Scientist: How does a small helical binder grip a surface where exposed hydrophobic side chains lie among charges of both signs? That is the problem on the ribonuclease VapC.

The target sequence is MKYLLDTNICVYWRKGNDHIEQKILSGGIDNILVSFITASELYYGAYKSERVDENLAMIRNLIDHINVIESDDAISEAFGKLKASLEKAGMIIDDADLFIAACALVHGLTVVTNNTKHFKRIEDLKLDNWI

The starting minibinder is SERRRRLRSTMRQMNRSVRRQNPELADFYDDVFELVMAGDEAAFELLERAKERFRGAPGARYYLLFLLIASRALGR

Modelled complex:
């Protein structure tokens, strides 16, 4: 089983959360992924912080040693389909969350987040919470 | 104690997984394990050597796990 971590889960993992560490160990590091959106948010957090160089080094080590899902045409199409469908149903979900969901649907991943309310509205999306 | 026993168990579990993929890298991490258990910050220099030597190799992603655990154990 492969897991797509959101930004908050990555932050908790870096802080040394025991439950997240055990999930990563049992699932295997090669089965842990982040999207390009999460990578972007982590870099943003580092550049915004008081210890930019230190935090950048940490984020670079993460990105260099974890699977990162890049955008492609299949993800772009899945995003467009999701957004149009949700708008017709009167549901508004942030574009960042829709891209994460699109990545997960295209690659058959389970999204790991501590905020499942936003993602529960997306049909066929597998969710987990490691908090 | 209990925290130290969990640390030992976790690092051994991680290195069993590395050994299945890359026995040479696992030998490096055996040395990292001993340094961490001894409280020796030389573990970080050895970690950087393993990262450089095994860049892109099978098991290389375990560097992240060993770095995070060593940092927490040694107070960085």
């Amino acid at each position: 089983m492969k897991y797509l971590l959101d930004t908050n889960i990555c932050v908790y993992w870096r802080k040394g959360n025991d439950h997240i560490e055990q999930k990563i160990l049992s699932g295997g590091i090669d089965n842990i992924l982040v999207s390009f959106i999460t990578a972007s948010e982590l870099y943003y957090g580092a550049y915004k912080s008081e210890r930019v160089d230190e935090n950048l080094a940490m984020i670079r080590n993460l990105i260099d040693h974890i699977n990162v899902i890049e955008s492609d045409d299949a993800i772009s199409e899945a995003f467009g389909k999701l957004k149009a469908s949700l708008e017709k149903a009167g549901m508004i979900i942030d574009d960042a969350d829709l891209f994460i969901a699109a990545c997960a649907l295209v690659h058959g991943l389970t999204v790991v987040t501590n905020n499942t309310k936003h993602f529960k509205r997306i049909e066929d999306l597998k969710l987990d919470n490691w908090i | 104690s209990e925290r130290r026993r969990r640390l030992r168990s976790t690092m051994r579990q991680m290195n069993r997984s590395v050994r299945r993929q890359n026995p040479e890298l696992a030998d490096f991490y055996d040395d990292v394990f001993e340094l961490v258990m001894a409280g020796d910050e030389a573990a970080f220099e050895l970690l950087e050597r393993a990262k450089e030597r095994f860049r892109g190799a099978p098991g290389a992603r375990y560097y992240l796990l060993f770095l995070l655990i060593a940092s927490r154990a040694l107070g960085r």

Colleague: Every structure and outcome here is computed, not measured. The binder's fourth helix lies across the target's Trp13, Ile29, Leu62 and His65, while its first helix touches the target's Leu25.

Scientist: The first design changes the binder's Thr10 to Arg and Leu68 to Phe. Thr10 only grazes the target's Gln22 and Leu25, and Leu68 rests on its Trp13. What happens?

Colleague: Predicted binding is greatly improved, making this the current lead. Arg10 forms a salt bridge with the target's Glu21, and Phe68 spreads over its Trp13, Arg14 and Met58. Charge pairing and broader packing could both contribute.

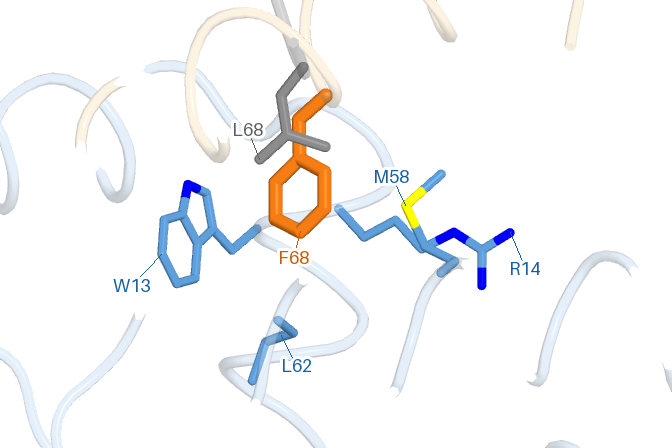
Leu68 to Phe, with the old side chain gray, the new one orange, and the target's Trp13, Arg14, Met58 and Leu62 blue. Only one of the repeated predictions is pictured each time, with dashes for its possible hydrogen bonds; the text goes by what most predictions agree on, which may be fewer bonds.

Scientist: What about Lys51 to Tyr with Phe68 to Asp? Lys51 hydrogen-bonds to the target's Asn61 and touches its His65, while Phe68 covers the patch around Trp13.

Colleague: That design is predicted to bind far worse. Tyr51 keeps His65 but loses the hydrogen bond. Asp68 pairs with the target's Arg14, probably a poor trade for aromatic packing, though either mutation could be responsible.

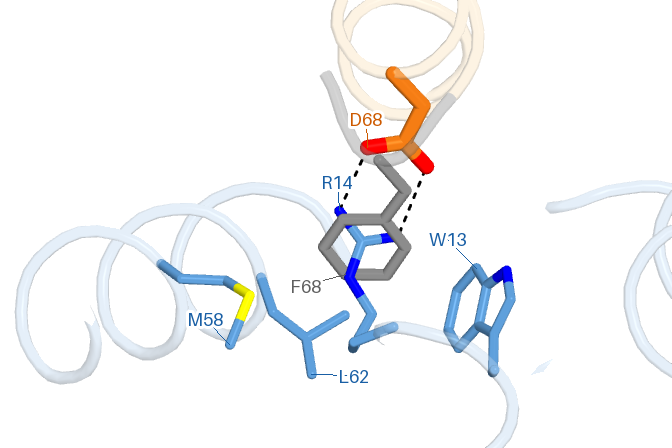
Phe68 to Asp, beside the target's Trp13, Arg14, Met58 and Leu62.

Scientist: Leu67 lies against the target's Met58 and Asn61. How does Leu67 to Ala fare?

Colleague: It is predicted to be very harmful. Ala67 makes no lasting contact, and the binder's Leu65 loses the target's Leu25 and Ile29. The shorter side chain may leave this helix poorly supported.

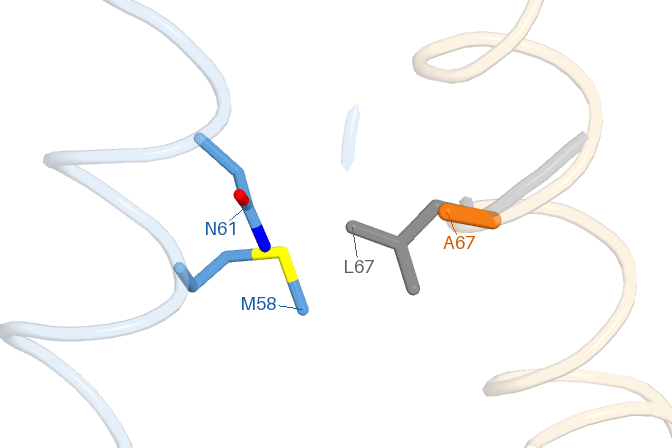
Leu67 to Ala, near the target's Met58 and Asn61.

Scientist: Suppose Leu67 to Ala comes with Leu64 to Ile. In the current lead, Leu64 touches the target's Trp13 and Leu62.

Colleague: The pair is predicted to bind better, and both mutations carry forward. Ala67 only brushes Met58, but Ile64 adds the target's Asn61 and His65, and the binder's Tyr63 gains a hydrogen bond to Asn61. Since Ala67 alone is unfavorable, Ile64 makes the difference, perhaps because its branched shape seats the helix more snugly.

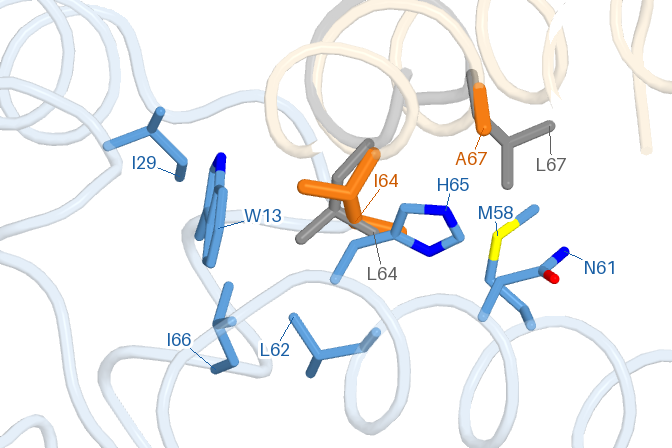
Leu64 to Ile and Leu67 to Ala, among target residues including Trp13, Met58, Asn61, Leu62 and His65.

Scientist: And Ser71 to Glu? The serine scarcely reaches the target's Met58.

Colleague: Predicted binding is improved, so Glu71 joins the current lead. It lies against Met58 and forms a salt bridge with the target's Arg14. Its length and negative charge seem to suit that pair of neighbors.

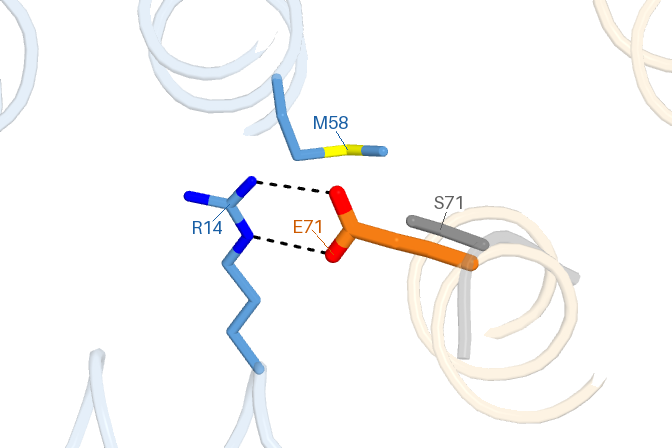
Ser71 to Glu, with the target's Arg14 and Met58.

Scientist: Take Gln13 to Glu with Ala67 to Glu. The binder's Gln13 touches the target's Leu25, and Ala67 now rests on its Met58.

Colleague: Together they are predicted to be harmful. Both contacts persist, but Tyr63 loses its hydrogen bond to Asn61. Charges may sit poorly against these hydrophobic partners, though the two effects can't be separated.

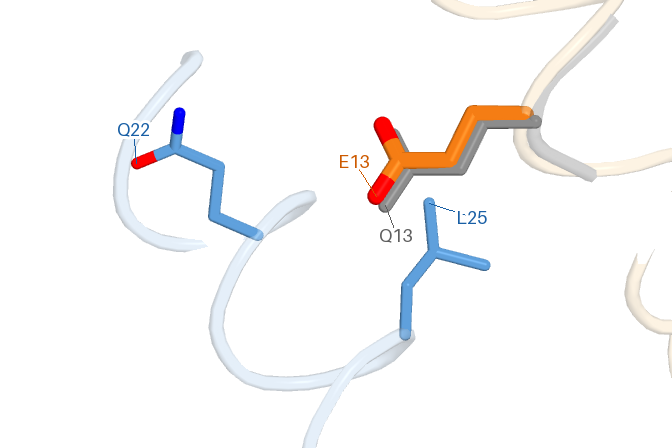
Gln13 to Glu, near the target's Gln22 and Leu25.

Scientist: Tyr62 leans on the target's Ile29. What does Tyr62 to His do?

Colleague: Predicted binding is essentially unchanged, and the current lead keeps Tyr. His62 also touches Ile29, so a smaller ring apparently serves. The binder's Leu65 loses Leu25 and Ile29 here too, so that loss alone is a weak explanation for any outcome.

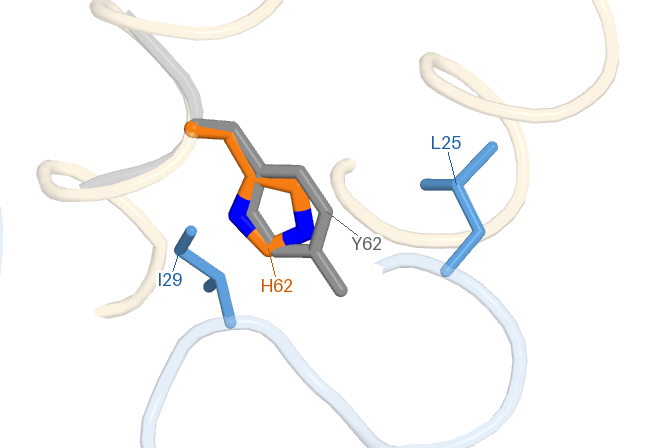
Tyr62 to His, beside the target's Leu25 and Ile29.

Scientist: What of Ile64 to Phe? The isoleucine sits among the target's Trp13, Asn61, Leu62 and His65.

Colleague: The design is predicted to bind much worse. No reliable bound arrangement emerges, so there are no contacts to interpret. The ring may simply be too bulky for that space.

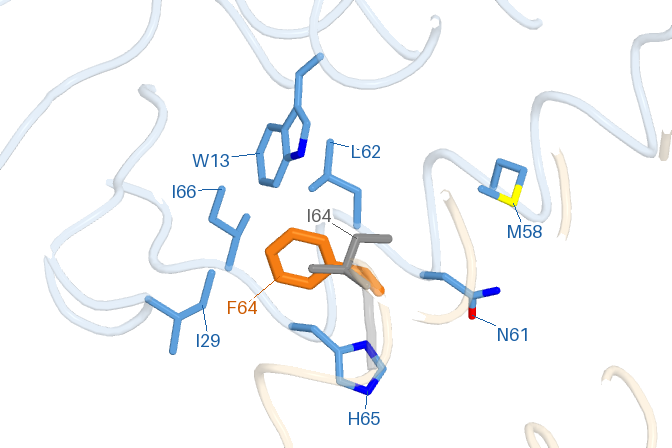
Ile64 to Phe, amid target residues including Trp13, Asn61, Leu62 and His65.

Scientist: Consider Arg10 to His with Arg61 to His. Arg10 now pairs with the target's Asp18 and Glu21. Arg61 pairs with its Asp30, hydrogen-bonds to Asn67 and lies over Ile29 and His65.

Colleague: Predicted binding is sharply reduced. His10 touches Leu25, while His61 keeps Ile29 and His65 and hydrogen-bonds to the latter's backbone. Neither retains a salt bridge, probably because histidine is shorter and mostly neutral. How the cost divides is unclear.

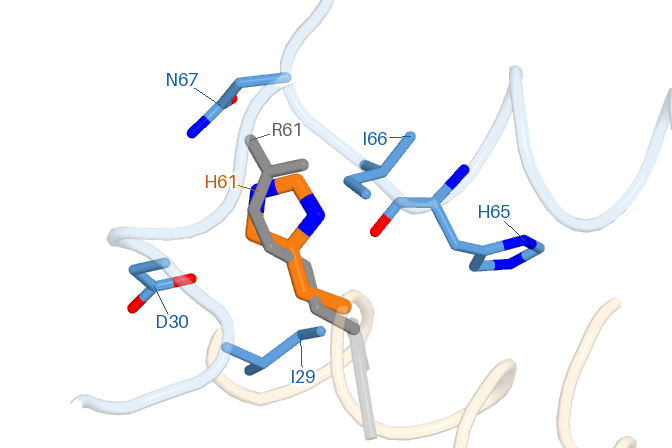
Arg61 to His, with the target's Ile29, Asp30, His65, Ile66 and Asn67.

Scientist: How about Arg10 to Asp with Tyr63 to Ser? Arg10 has those acidic partners, and Tyr63 touches the target's Asn61 and His65, hydrogen-bonding to the former.

Colleague: This combination is predicted to be very harmful. Ser63 still hydrogen-bonds to Asn61 and touches His65, whereas Asp10 puts a negative charge near Glu21. Repulsion replacing attraction is a plausible cause, though losing the tyrosine ring may also matter.

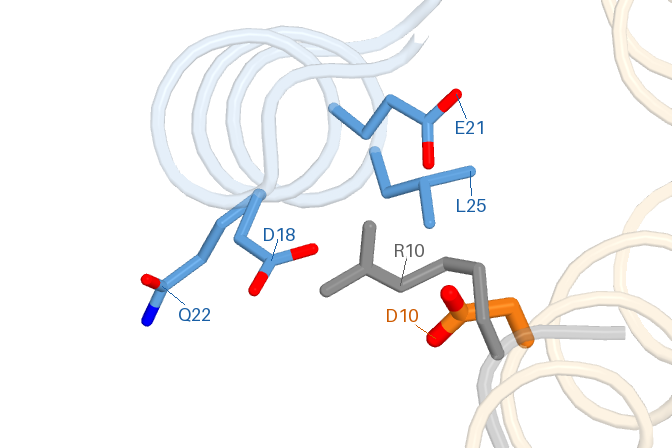
Arg10 to Asp, near the target's Asp18, Glu21, Gln22 and Leu25.

Scientist: Glu48, on the third helix, just skims the target's Asn61. And Glu48 to Asp?

Colleague: It is predicted to be harmless, with no real gain, so Glu stays. Asp48 makes no steady contact, suggesting that this position contributes little.

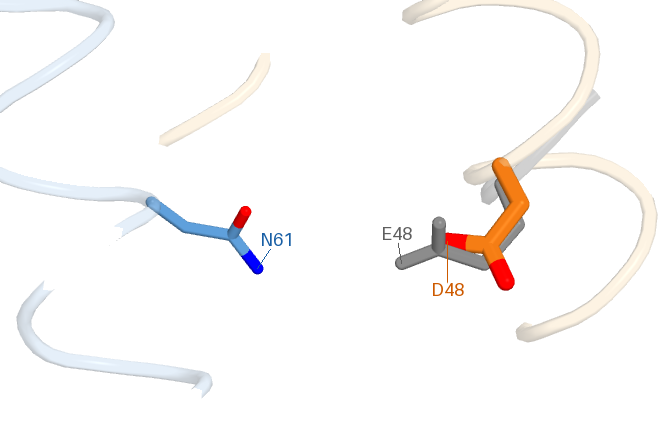
Glu48 to Asp, near the target's Asn61.

Scientist: What happens with Arg61 to Glu, where the arginine engages the target's Ile29, Asp30, His65 and Asn67?

Colleague: It is predicted to bind far worse. Glu61 still touches Ile29 and Asp30, but faces Asp30 with a like charge and lacks the hydrogen bond to Asn67. Together with the histidine design, this suggests a need for a long, positive side chain.

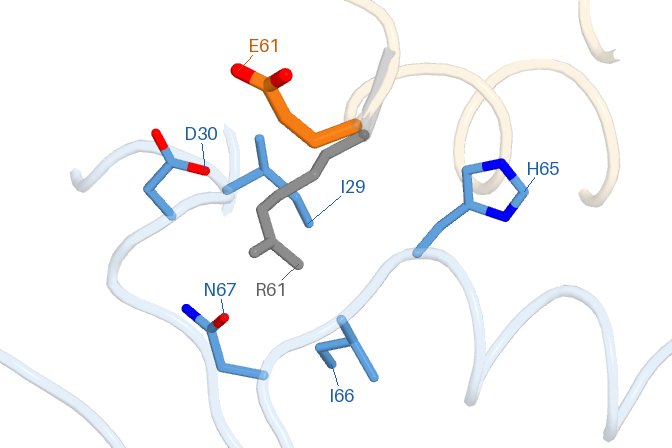
Arg61 to Glu, with the target's Ile29, Asp30, His65, Ile66 and Asn67.

Scientist: Glu71 pairs with the target's Arg14 and rests on its Met58. What about Glu71 to Gly?

Colleague: Predicted binding is reduced. Gly71 has no stable contact, and the binder's Ala67 loses Met58. That fits a useful role for the glutamate, although glycine may also loosen the helix.

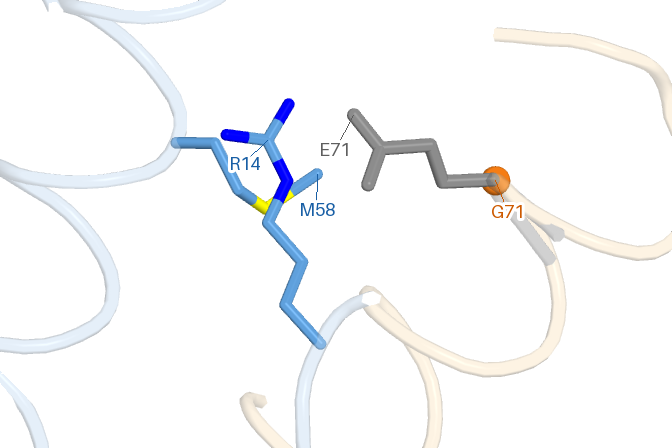
Glu71 to Gly, beside the target's Arg14 and Met58.

Scientist: And Glu71 to Arg, starting from those same contacts?

Colleague: That mutation is predicted to be harmful. Arg71 keeps Met58 and forms a salt bridge with the target's Glu54 instead. Salt bridges are apparently not interchangeable, perhaps because this one brings a positive charge into the neighborhood of Arg14.

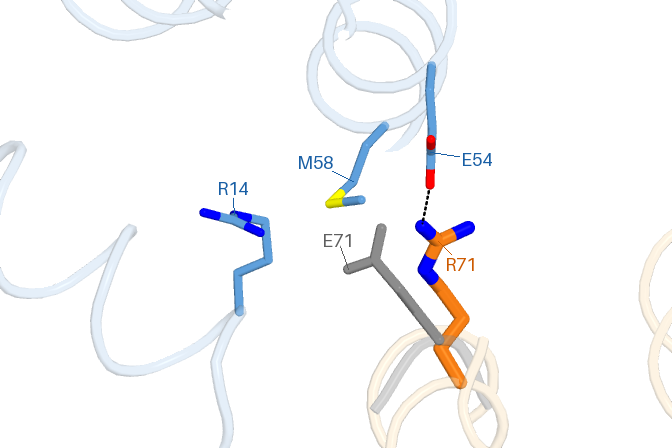
Glu71 to Arg, with the target's Arg14, Glu54 and Met58.

Scientist: Ala67 touches the target's Met58. How does Ala67 to Gln compare?

Colleague: Predicted binding is greatly reduced. Gln67 still touches Met58, but Tyr63 loses its hydrogen bond to Asn61, as in the design containing Glu67. A long polar side chain may disturb this spot even without a charge, though the contacts hardly explain so large a drop.

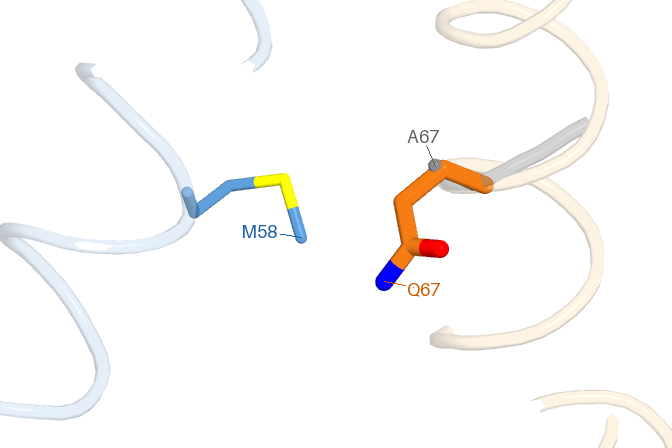
Ala67 to Gln, beside the target's Met58.

Scientist: Take Met14 to Trp with Arg72 to His. The binder's Met14 touches the target's Leu25, while Arg72 lies against its Gly16 and pairs with Glu21.

Colleague: The design is predicted to bind worse. Trp14 keeps Leu25, and His72 touches the target's Lys15 and Gly16, hydrogen-bonding to the Lys15 backbone. Losing the salt bridge at position 72 may account for it, but so might the tryptophan's bulk.

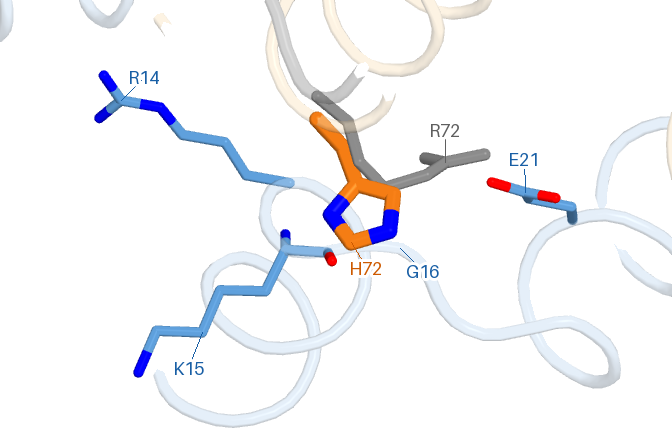
Arg72 to His, with the target's Arg14, Lys15, Gly16 and Glu21.

Scientist: What about Ile64 to Gly, at the position surrounded by the target's Trp13, Asn61, Leu62 and His65?

Colleague: It is predicted to bind much worse, and the binder's placement becomes too uncertain to describe. Glycine probably leaves a cavity and weakens the helix. With Phe also disfavored, this position seems to need a closely fitting aliphatic side chain.

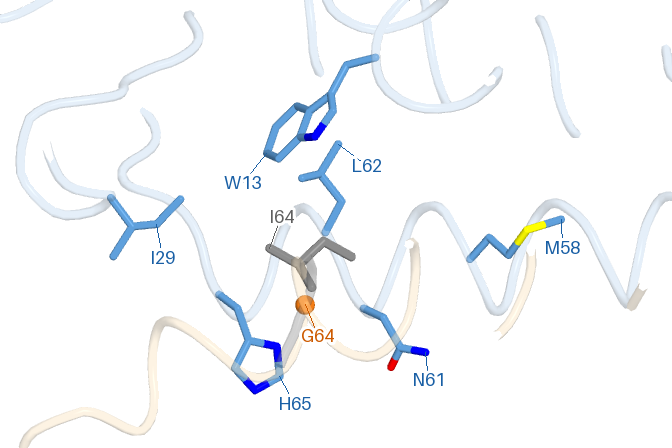
Ile64 to Gly, amid target residues including Trp13, Asn61, Leu62 and His65.

Scientist: Which design comes out best overall?

Colleague: The one combining Thr10 to Arg, Leu64 to Ile, Leu67 to Ala, Leu68 to Phe and Ser71 to Glu. It is predicted to bind far better than the start, with a confidently modelled interface.

Its sequence is SERRRRLRSRMRQMNRSVRRQNPELADFYDDVFELVMAGDEAAFELLERAKERFRGAPGARYYILFAFIAERALGR

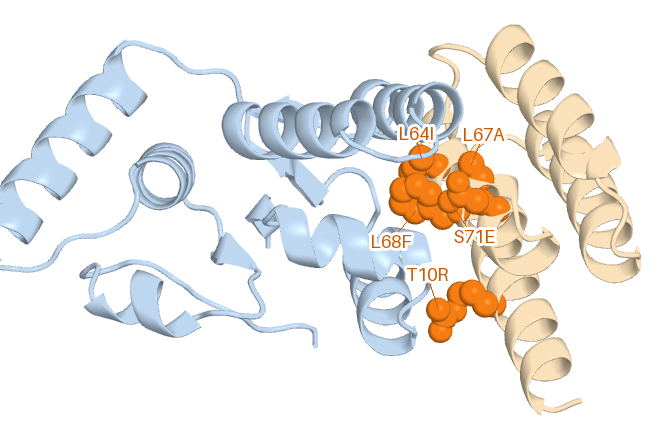
The final complex, with the target pale blue, the binder pale orange and side chains that differ from the start as orange spheres.

Scientist: So what does this target want from a binder?

Colleague: The predictions favor a hydrophobic center on the fourth helix, with Ile64, Leu65 and Phe68 gathered around the target's Trp13. Ala suits position 67, provided Ile occupies 64. Around that center, they favor matched charges: the binder's Arg61 for the target's Asp30, Glu71 for Arg14 and, on evidence from paired mutations only, Arg10 for Asp18 and Glu21 and Arg72 for Glu21. Binder positions 48 and 62 tolerate conservative changes.

They disfavor Phe or Gly at 64, long polar side chains at 67, and reversed charges at 61 or 71. Acids at 10 and 68 also look unfavorable, though neither appears without a second mutation.